# Designing a minibinder for a bacterial phosphoribosyltransferase

Target, a bacterial phosphoribosyltransferase: MSVLPCVYHNLLRYDTLTFNDGLSAAFTVGFRLEDRPEDTWSARFTRSKFDPDEASTEGAARLMAHAARILVGGLGLDPGRTVFAPALRSSETIAEKDGVLALRASRCAGDCRYQPDLLQKEPHLPTGRGGLYPEFRSLLVEDADYRSASTDAETVFIVDDFIATGKTMSLAATAILERNPNTTVYGLALAKPEWHNLMLDWHDVDLTNDHIPADWSSIWSTSE

Starting minibinder: SLSQYAGNPEVRRIIYRVARDVVKAQRRGETDLVDAILAEVDEVIGGEPELMDVFRRSQAANQ

This is the structural model for those sequences.
């Protein structure tokens, strides 16, 4: 079984993920191809996640803002009725004012709303927090108890840096819909981690980032 | 039950990465790390025979 996104205005649109309950769709800019370090976009995404510097952090925020602008325009959304909310940090550490990607997206997509406290998670955090393989452990995440505040938005984007299986986004979206049943919920991230050789070998799919226009490198790198 | 995901490419990718790492740790003689990885594997997929089979085949492929 193979789950492939389609290209939507140079973004990737996923109507199906491993876990996608509650999501009308998810979007990424690209793939983070784990076994292709020579892929320029994958290297950028990896740097912004695992060895960030000021340039890669700002590049990621600019790219997210660009994607958000495309989506708000392309989906015909009213900015006054559109909310961007960060996917929850386990951060209990109260970084809700610090959802840089979600904030930048909301401001640059026509002054949409930013609601950093839309989602709350009651931790029954997975035991073994700090496990060696958070992505692998996400297969256990059976039901972080997400809760949602009220919103009068017609549309919510849940924003994260990456979407892997969709489980976090799906749990969050389900919680949003439980509280706000008339809302449309989308996921938005920079990239989806993928393994090029596995997709090729098992599903005969040659994943690339060729859908991303070459001049989007200037969005990531602001060399004027 | 996670057995329905044994054919899922994302799940297989996740499992393959763990299997690769345990083989690397074994080759380096990092016994404590090997034990920690295998404990996590057992915790996450130990009750899922089809996923354990994916893991064991992925280990073998990395030998």
């Amino acid at each position: 079984m193979s789950v492939l996104p389609c290209v939507y205005h140079n973004l990737l649109r996923y109507d199906t993920l491993t876990f996608n309950d509650g999501l009308s769709a998810a979007f990424t800019v690209g793939f983070r191809l784990e076994d292709r370090p020579e892929d320029t976009w994958s290297a950028r995404f990896t740097r912004s996640k695992f060895d960030p510097d000021e340039a890669s952090t700002e590049g990621a925020a600019r790219l997210m803002a660009h994607a958000a602008r495309i989506l708000v325009g392309g989906l015909g959304l009213d900015p006054g009725r559109t909310v961007f909310a960060p996917a929850l940090r386990s951060s209990e550490t109260i970084a809700e004012k610090d959802g840089v990607l979600a904030l930048r997206a909301s401001r640059c997509a026509g002054d949409c709303r930013y609601q950093p406290d839309l989602l709350q998670k009651e931790p029954h955090l997975p035991t073994g927090r700090g496990g060696l393989y958070p992505e692998f452990r996400s297969l256990l995440v059976e039901d972080a108890d997400y809760r949602s505040a009220s919103t009068d938005a017609e549309t919510v984007f849940i924003v994260d840096d990456f979407i892997a299986t969709g489980k976090t986004m799906s749990l969050a979206a389900t919680a949003i819909l439980e509280r706000n049943p008339n809302t449309t919920v989308y996921g938005l991230a920079l990239a989806k981690p993928e393994w090029h050789n596995l997709m090729l070998d098992w599903h005969d799919v040659d994943l690339t980032n060729d859908h991303i226009p070459a001049d989007w490198s200037s969005i990531w790198s602001t060399s004027e | 039950s996670l057995s329905q995901y044994a054919g899922n490419p994302e799940v297989r990718r996740i499992i393959y990465r763990v299997a690769r790492d345990v083989v690397k740790a074994q080759r380096r003689g990092e016994t404590d790390l090997v034990d920690a990885i295998l404990a996590e594997v057992d915790e996450v997929i130990g009750g899922e025979p089809e996923l354990m089979d994916v893991f064991r085949r992925s280990q073998a492929a990395n030998q």

All structures and binding changes here are computed predictions, not measurements.

## The binder's first helix

Q: Do R12I and R13Y, in binder helix 1, leave affinity intact?

A: Yes, predicted affinity is about the same. Two positive charges give way to hydrophobic side chains, but neither design can be placed reliably on the target. The starting design remains the baseline, the best design so far.

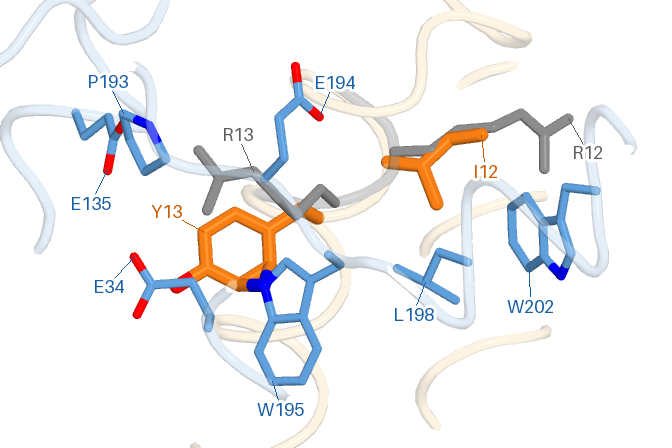
R12I and R13Y, with old side chains gray, new ones orange, and target residues including E194, W195 and W202 blue. Each close-up shows one of several predicted models, with close polar atoms joined by dashes; the discussion ignores those that don't recur across predictions.

Q: Could R13W, with I45E in helix 2, weaken the interaction?

A: Yes, weaker binding is predicted. The mutant gains a bulky ring and trades a hydrophobic side chain for an acid. Its placement is still uncertain, so contacts cannot explain the decline.

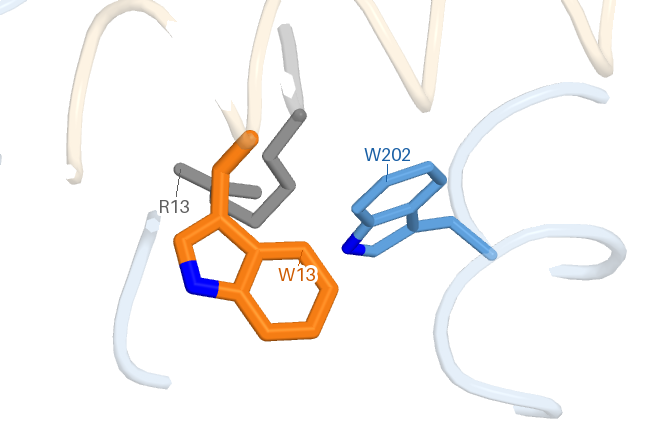
R13W beside target W202, with the old binder overlaid on the new pose.

Q: Which better describes the E10D/R13V mutant: a stronger binder than the baseline, or a weaker one?

A: A stronger one, in the model, and a defined binding mode emerges. Binder D10 hydrogen-bonds to target T18 and forms a salt bridge with target K192, despite the like charge of target E194 nearby. Binder V13 rests against target W195 and L198. A shorter acid and a compact hydrophobic group plausibly fit these surfaces better, though their contributions cannot be separated. Both mutations enter the baseline.

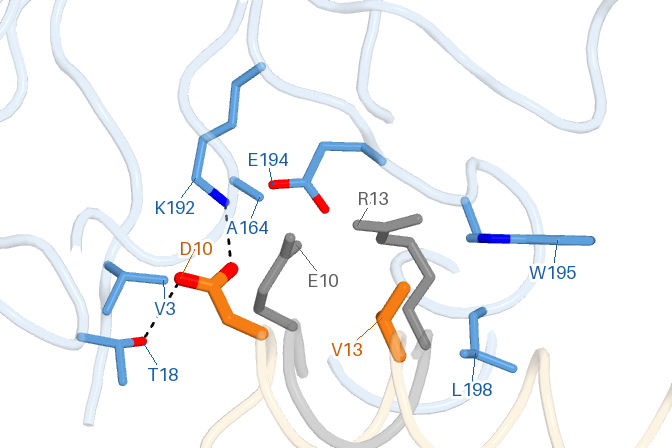
E10D and R13V with target T18, K192, E194, W195 and L198.

## The N-terminal loop and neighboring helices

Q: How would you describe the impact of I14F and R20Y in helix 1, plus I45M in helix 2?

A: Negative, by prediction. Binder F14 keeps target E135 but exchanges F136 for A164 and T165. Binder Y20 loses the arginine's contact with target W195, while binder M45 still meets target F136. Binder E40 and V41 also leave F136, and binder R17 loses its salt bridge to target E135, suggesting that the new shapes disturb the wider fit.

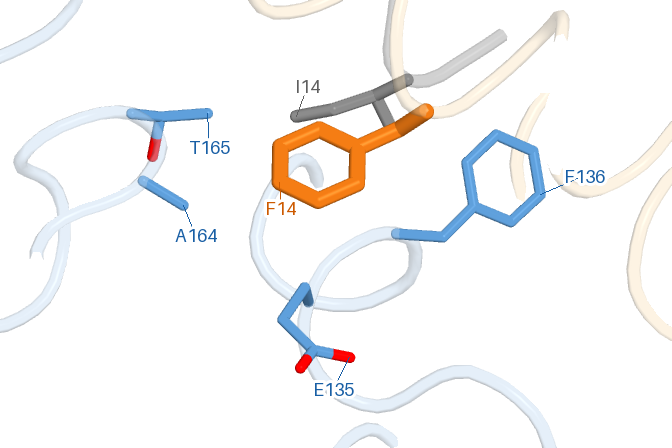
I14F with target E135, F136, A164 and T165.

Q: In what direction, if any, would Y5Q in the loop and Y16T in helix 1 move binding?

A: Sharply downward, the model predicts. Binder Y5 lies against target T18 and F19, and binder Y16 against target L198 and W202. With smaller polar replacements, no reliable placement remains, perhaps because one or both rings supply needed packing.

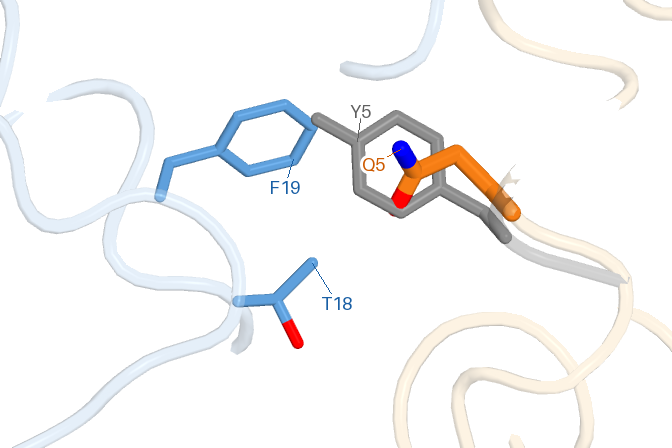
Y5Q overlaid on the baseline pose, with target T18 and F19.

Q: Is the effect of D10E, V18M and I45V on affinity positive, negative, or null?

A: The computed effect is strongly negative, and the binding mode becomes uncertain. Glutamate keeps binder D10's charge but may be too long for target T18 and K192. Binder V18 and I45, in helices 1 and 2, both touch target F136 in the baseline, so resizing them could also hurt.

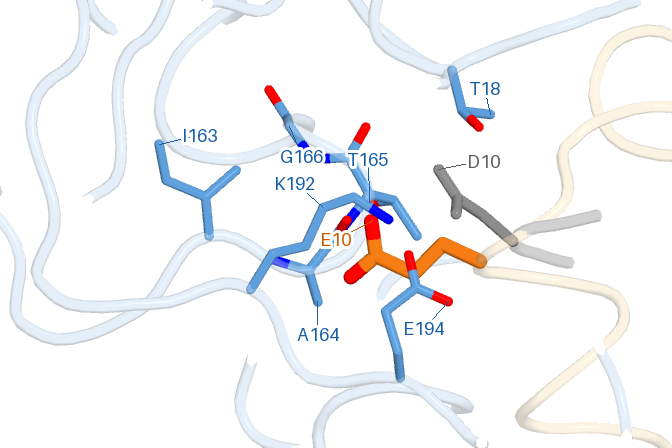
D10E overlaid on the baseline pose, with target T18, T165, K192 and E194.

Q: Do D10Q and I14F leave affinity intact?

A: No, predicted affinity drops steeply, and the mutant has no dependable placement. Neutral glutamine cannot reproduce binder D10's salt bridge to target K192, and phenylalanine may crowd the space binder I14 fills beside target E135 and F136.

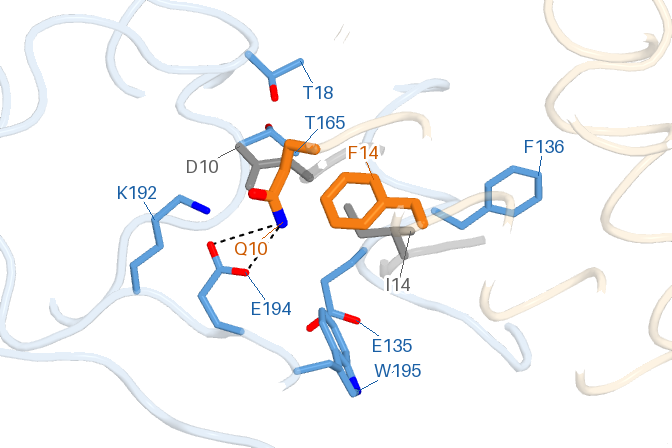
D10Q and I14F with target T18, E135, F136 and K192.

Q: Could N8I in the loop, with I14L and Y16I, weaken the interaction?

A: Yes, it is expected to weaken greatly, and the model no longer settles on a pose. Isoleucine cannot make binder N8's side-chain hydrogen bond to target T18. The other mutations reshape the side chain facing target F136 and remove the ring beside target W202. Any of these could contribute.

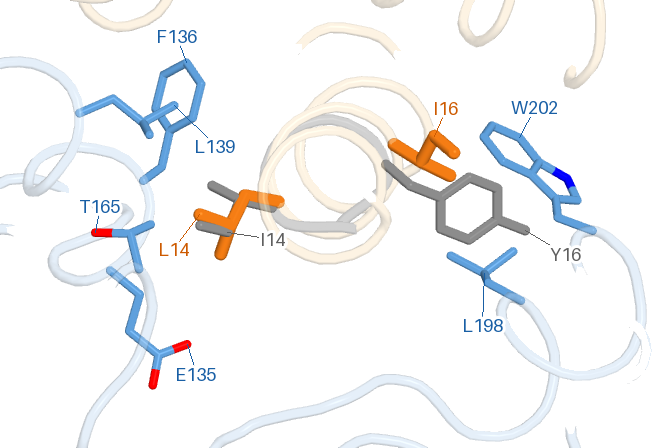
I14L and Y16I with target E135, F136, L198 and W202.

Q: Is the loop mutant S3D a stronger binder than the baseline, or a weaker one?

A: A stronger one, as modelled. Neither serine nor aspartate makes lasting contact with the target, so direct contacts do not explain the gain. S3D joins the baseline.

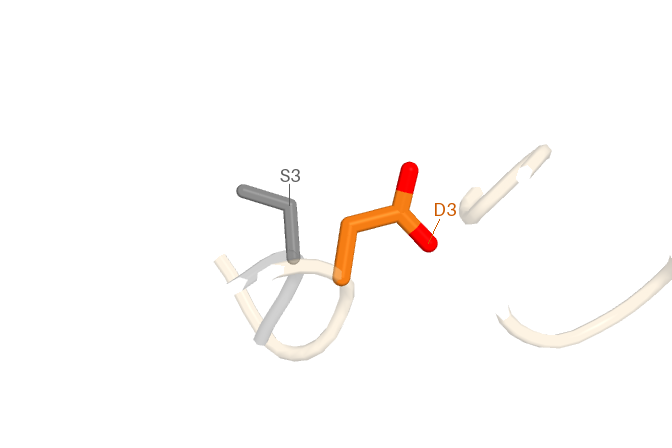
S3D, with no target residue near enough to draw.

## Binder position 10 and the second helix

Q: How would you describe the impact of D10Y on binding?

A: Strongly negative, in the prediction, with no trustworthy pose left. Tyrosine lacks the charge that pairs with target K192 and is probably too bulky for the spot beside target T18. This single mutation shows that position 10 matters in its own right.

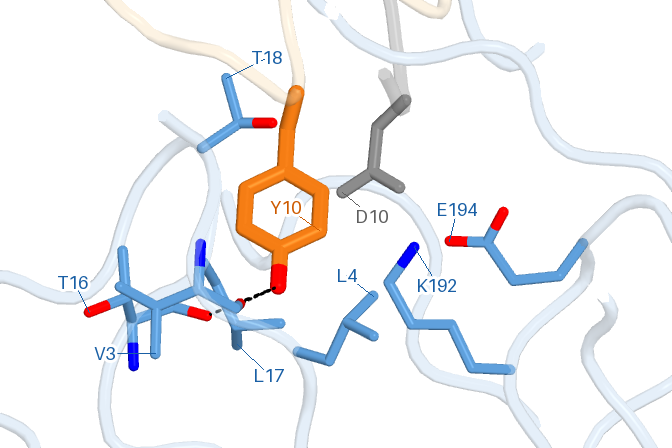
D10Y with target L17, T18, K192 and E194.

Q: In what direction, if any, would R20Q, with L33M and I45T in helix 2, move binding?

A: Far downward, by computation, and the placement becomes unreliable. In the baseline, binder R20 lies against target W195, binder L33 only grazes target L132, and binder I45 meets target F136. A small polar threonine may suit that phenyl ring poorly, but its effect is not isolated.

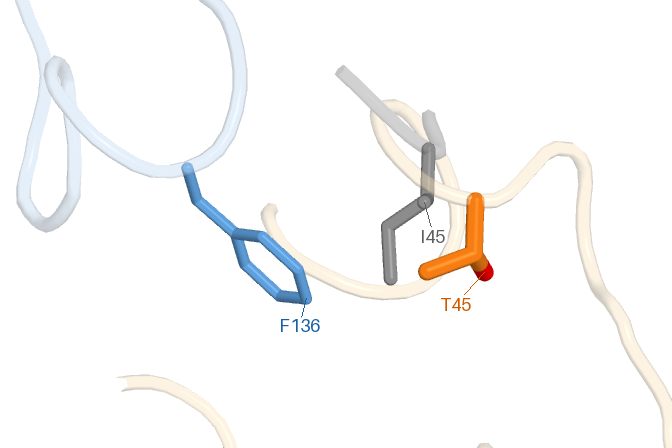
I45T beside target F136.

Q: Is the effect of Y5F, Y16W and E40Y on affinity positive, negative, or null?

A: Negative, and the predicted loss is large. Binder E40, in helix 2, hydrogen-bonds to the backbone of target L132 and Y133 and forms a salt bridge with target R137. Tyrosine gives these up and leans on target R129 and F136. Losing that polar network is a plausible cause, although binder F5 also loses target F19, and binder W16 and R20 lose target W195.

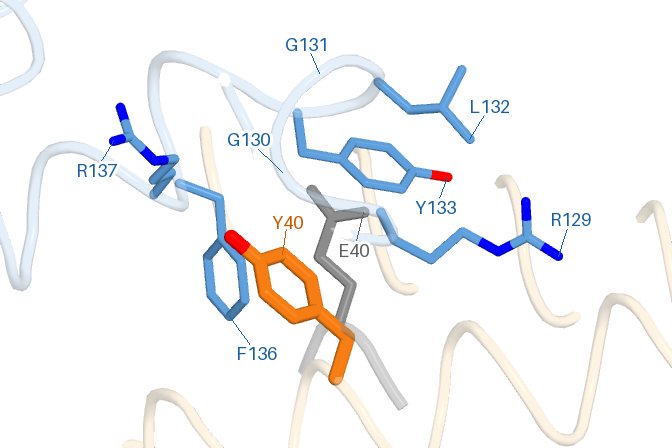
E40Y with target R129, L132, Y133, F136 and R137.

Q: Does D10G leave affinity intact?

A: No, modelled affinity drops. Glycine only brushes target T18, and the aspartate's hydrogen bond and salt bridge disappear. The binder shifts: its Y5 leaves target T18, its N8 switches to that residue's backbone, and its I15 reaches target F136. The loss is milder than with tyrosine, perhaps because glycine removes an anchor without adding bulk.

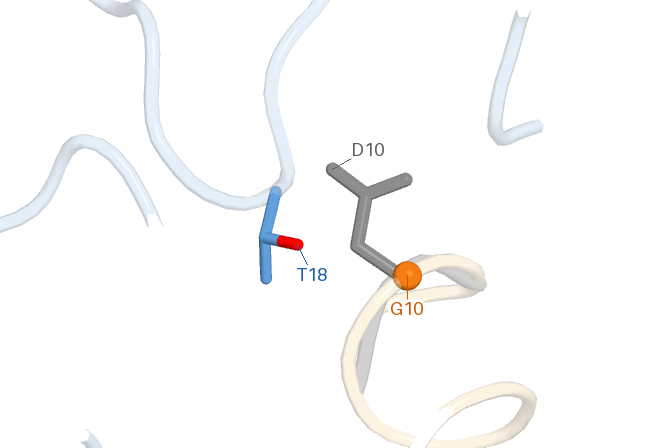
D10G beside target T18, with the old binder overlaid on the new pose.

Q: Could V44T, in helix 2, weaken the interaction?

A: Yes, a large weakening is predicted. Binder V44 nestles against target F136, R137 and L140, whereas threonine keeps only F136 and L140. The two side chains are nearly the same size, so the likely cost is placing a hydroxyl in a largely hydrophobic patch.

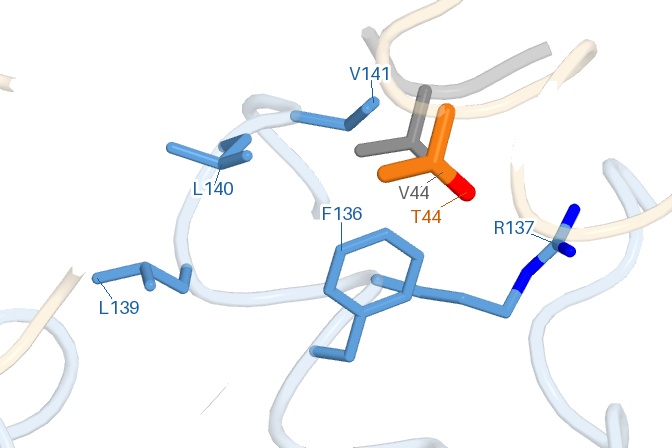
V44T with target F136, R137 and L140.

## The helices facing target Y133 and W195

Q: With V18I, D32E and N62F, one in each helix, is the binder stronger than the baseline, or weaker?

A: Much stronger, the model predicts. Binder I18 keeps valine's contacts with target Y133 and F136 while offering more hydrophobic surface. Position 32 has no persistent target contact either way. Binder F62, in helix 3, reaches target W195, which asparagine did not.

Elsewhere, binder R20 gains a salt bridge to target E34, and binder D10 and V13 add packing against target T18 and E194, respectively. Fuller coverage of the target's aromatic rings may explain the gain, but no mutation can be credited alone. All three enter the baseline.

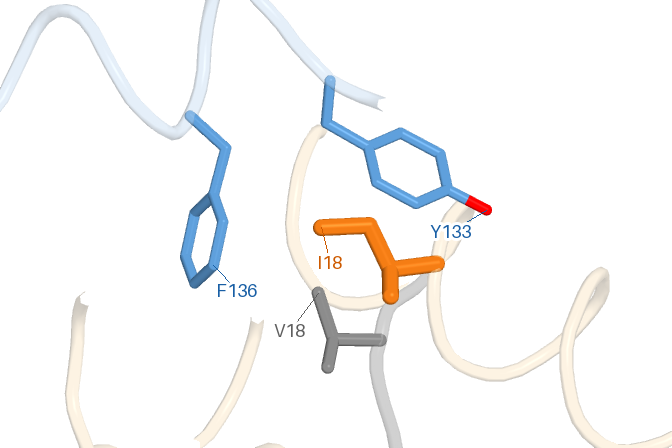
V18I with target Y133 and F136.

Q: How would you describe the impact of D10E, V13L and R17Y, all in helix 1?

A: Strongly negative, as computed, and the binding mode is no longer clear. Tyrosine cannot keep binder R17's salt bridges to target E34 and E135. Longer side chains may also fit poorly where binder D10 meets target K192 and binder V13 tucks against target P193, E194 and W195. The baseline stays.

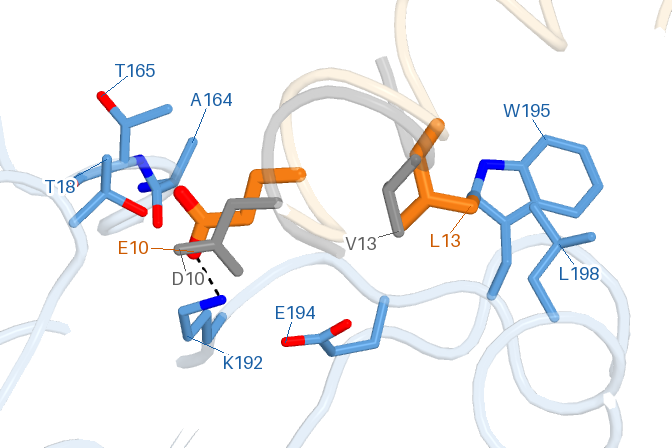
D10E and V13L with target T18, K192, E194 and W195.

## The whole interface

The best design carries S3D, E10D, R13V, V18I, D32E and N62F, and is predicted to bind far better than the start.

Final sequence: SLDQYAGNPDVRVIIYRIARDVVKAQRRGETELVDAILAEVDEVIGGEPELMDVFRRSQAAFQ

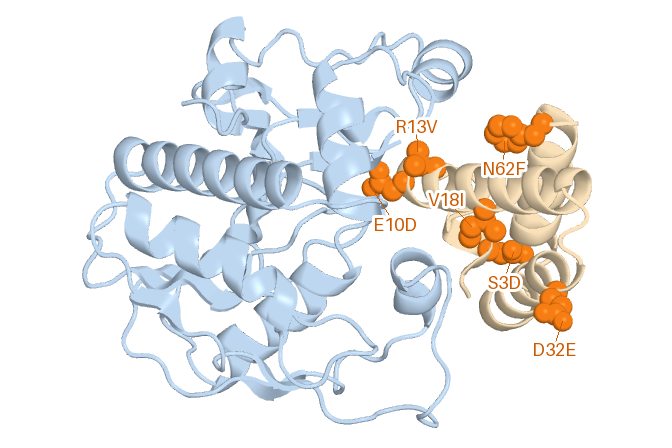
The final complex, with the target pale blue, the binder pale orange, and side chains that differ from the start as orange spheres.

The predictions favor hydrophobic coverage of two target patches. Binder I14, I18, V44 and I45 gather around target F136, with I18 also meeting target Y133. Compact V13 and aromatic Y16 and F62 of the binder surround target W195.

They also favor well-placed polar groups: a short acid at binder position 10 for target T18 and K192, arginines at 17 and 20 near target E34, and glutamate at 40 for the backbone of target L132 and Y133. Aspartate at binder position 3 helps without an evident contact.

At the interface, the evidence is clearest for binder D10 and V44, each mutated alone, while the rest comes from combined mutations and modelled contacts. The predictions argue against removing or enlarging the acid at position 10, putting polar side chains against target F136, and giving up the binder's aromatic contacts or salt bridges.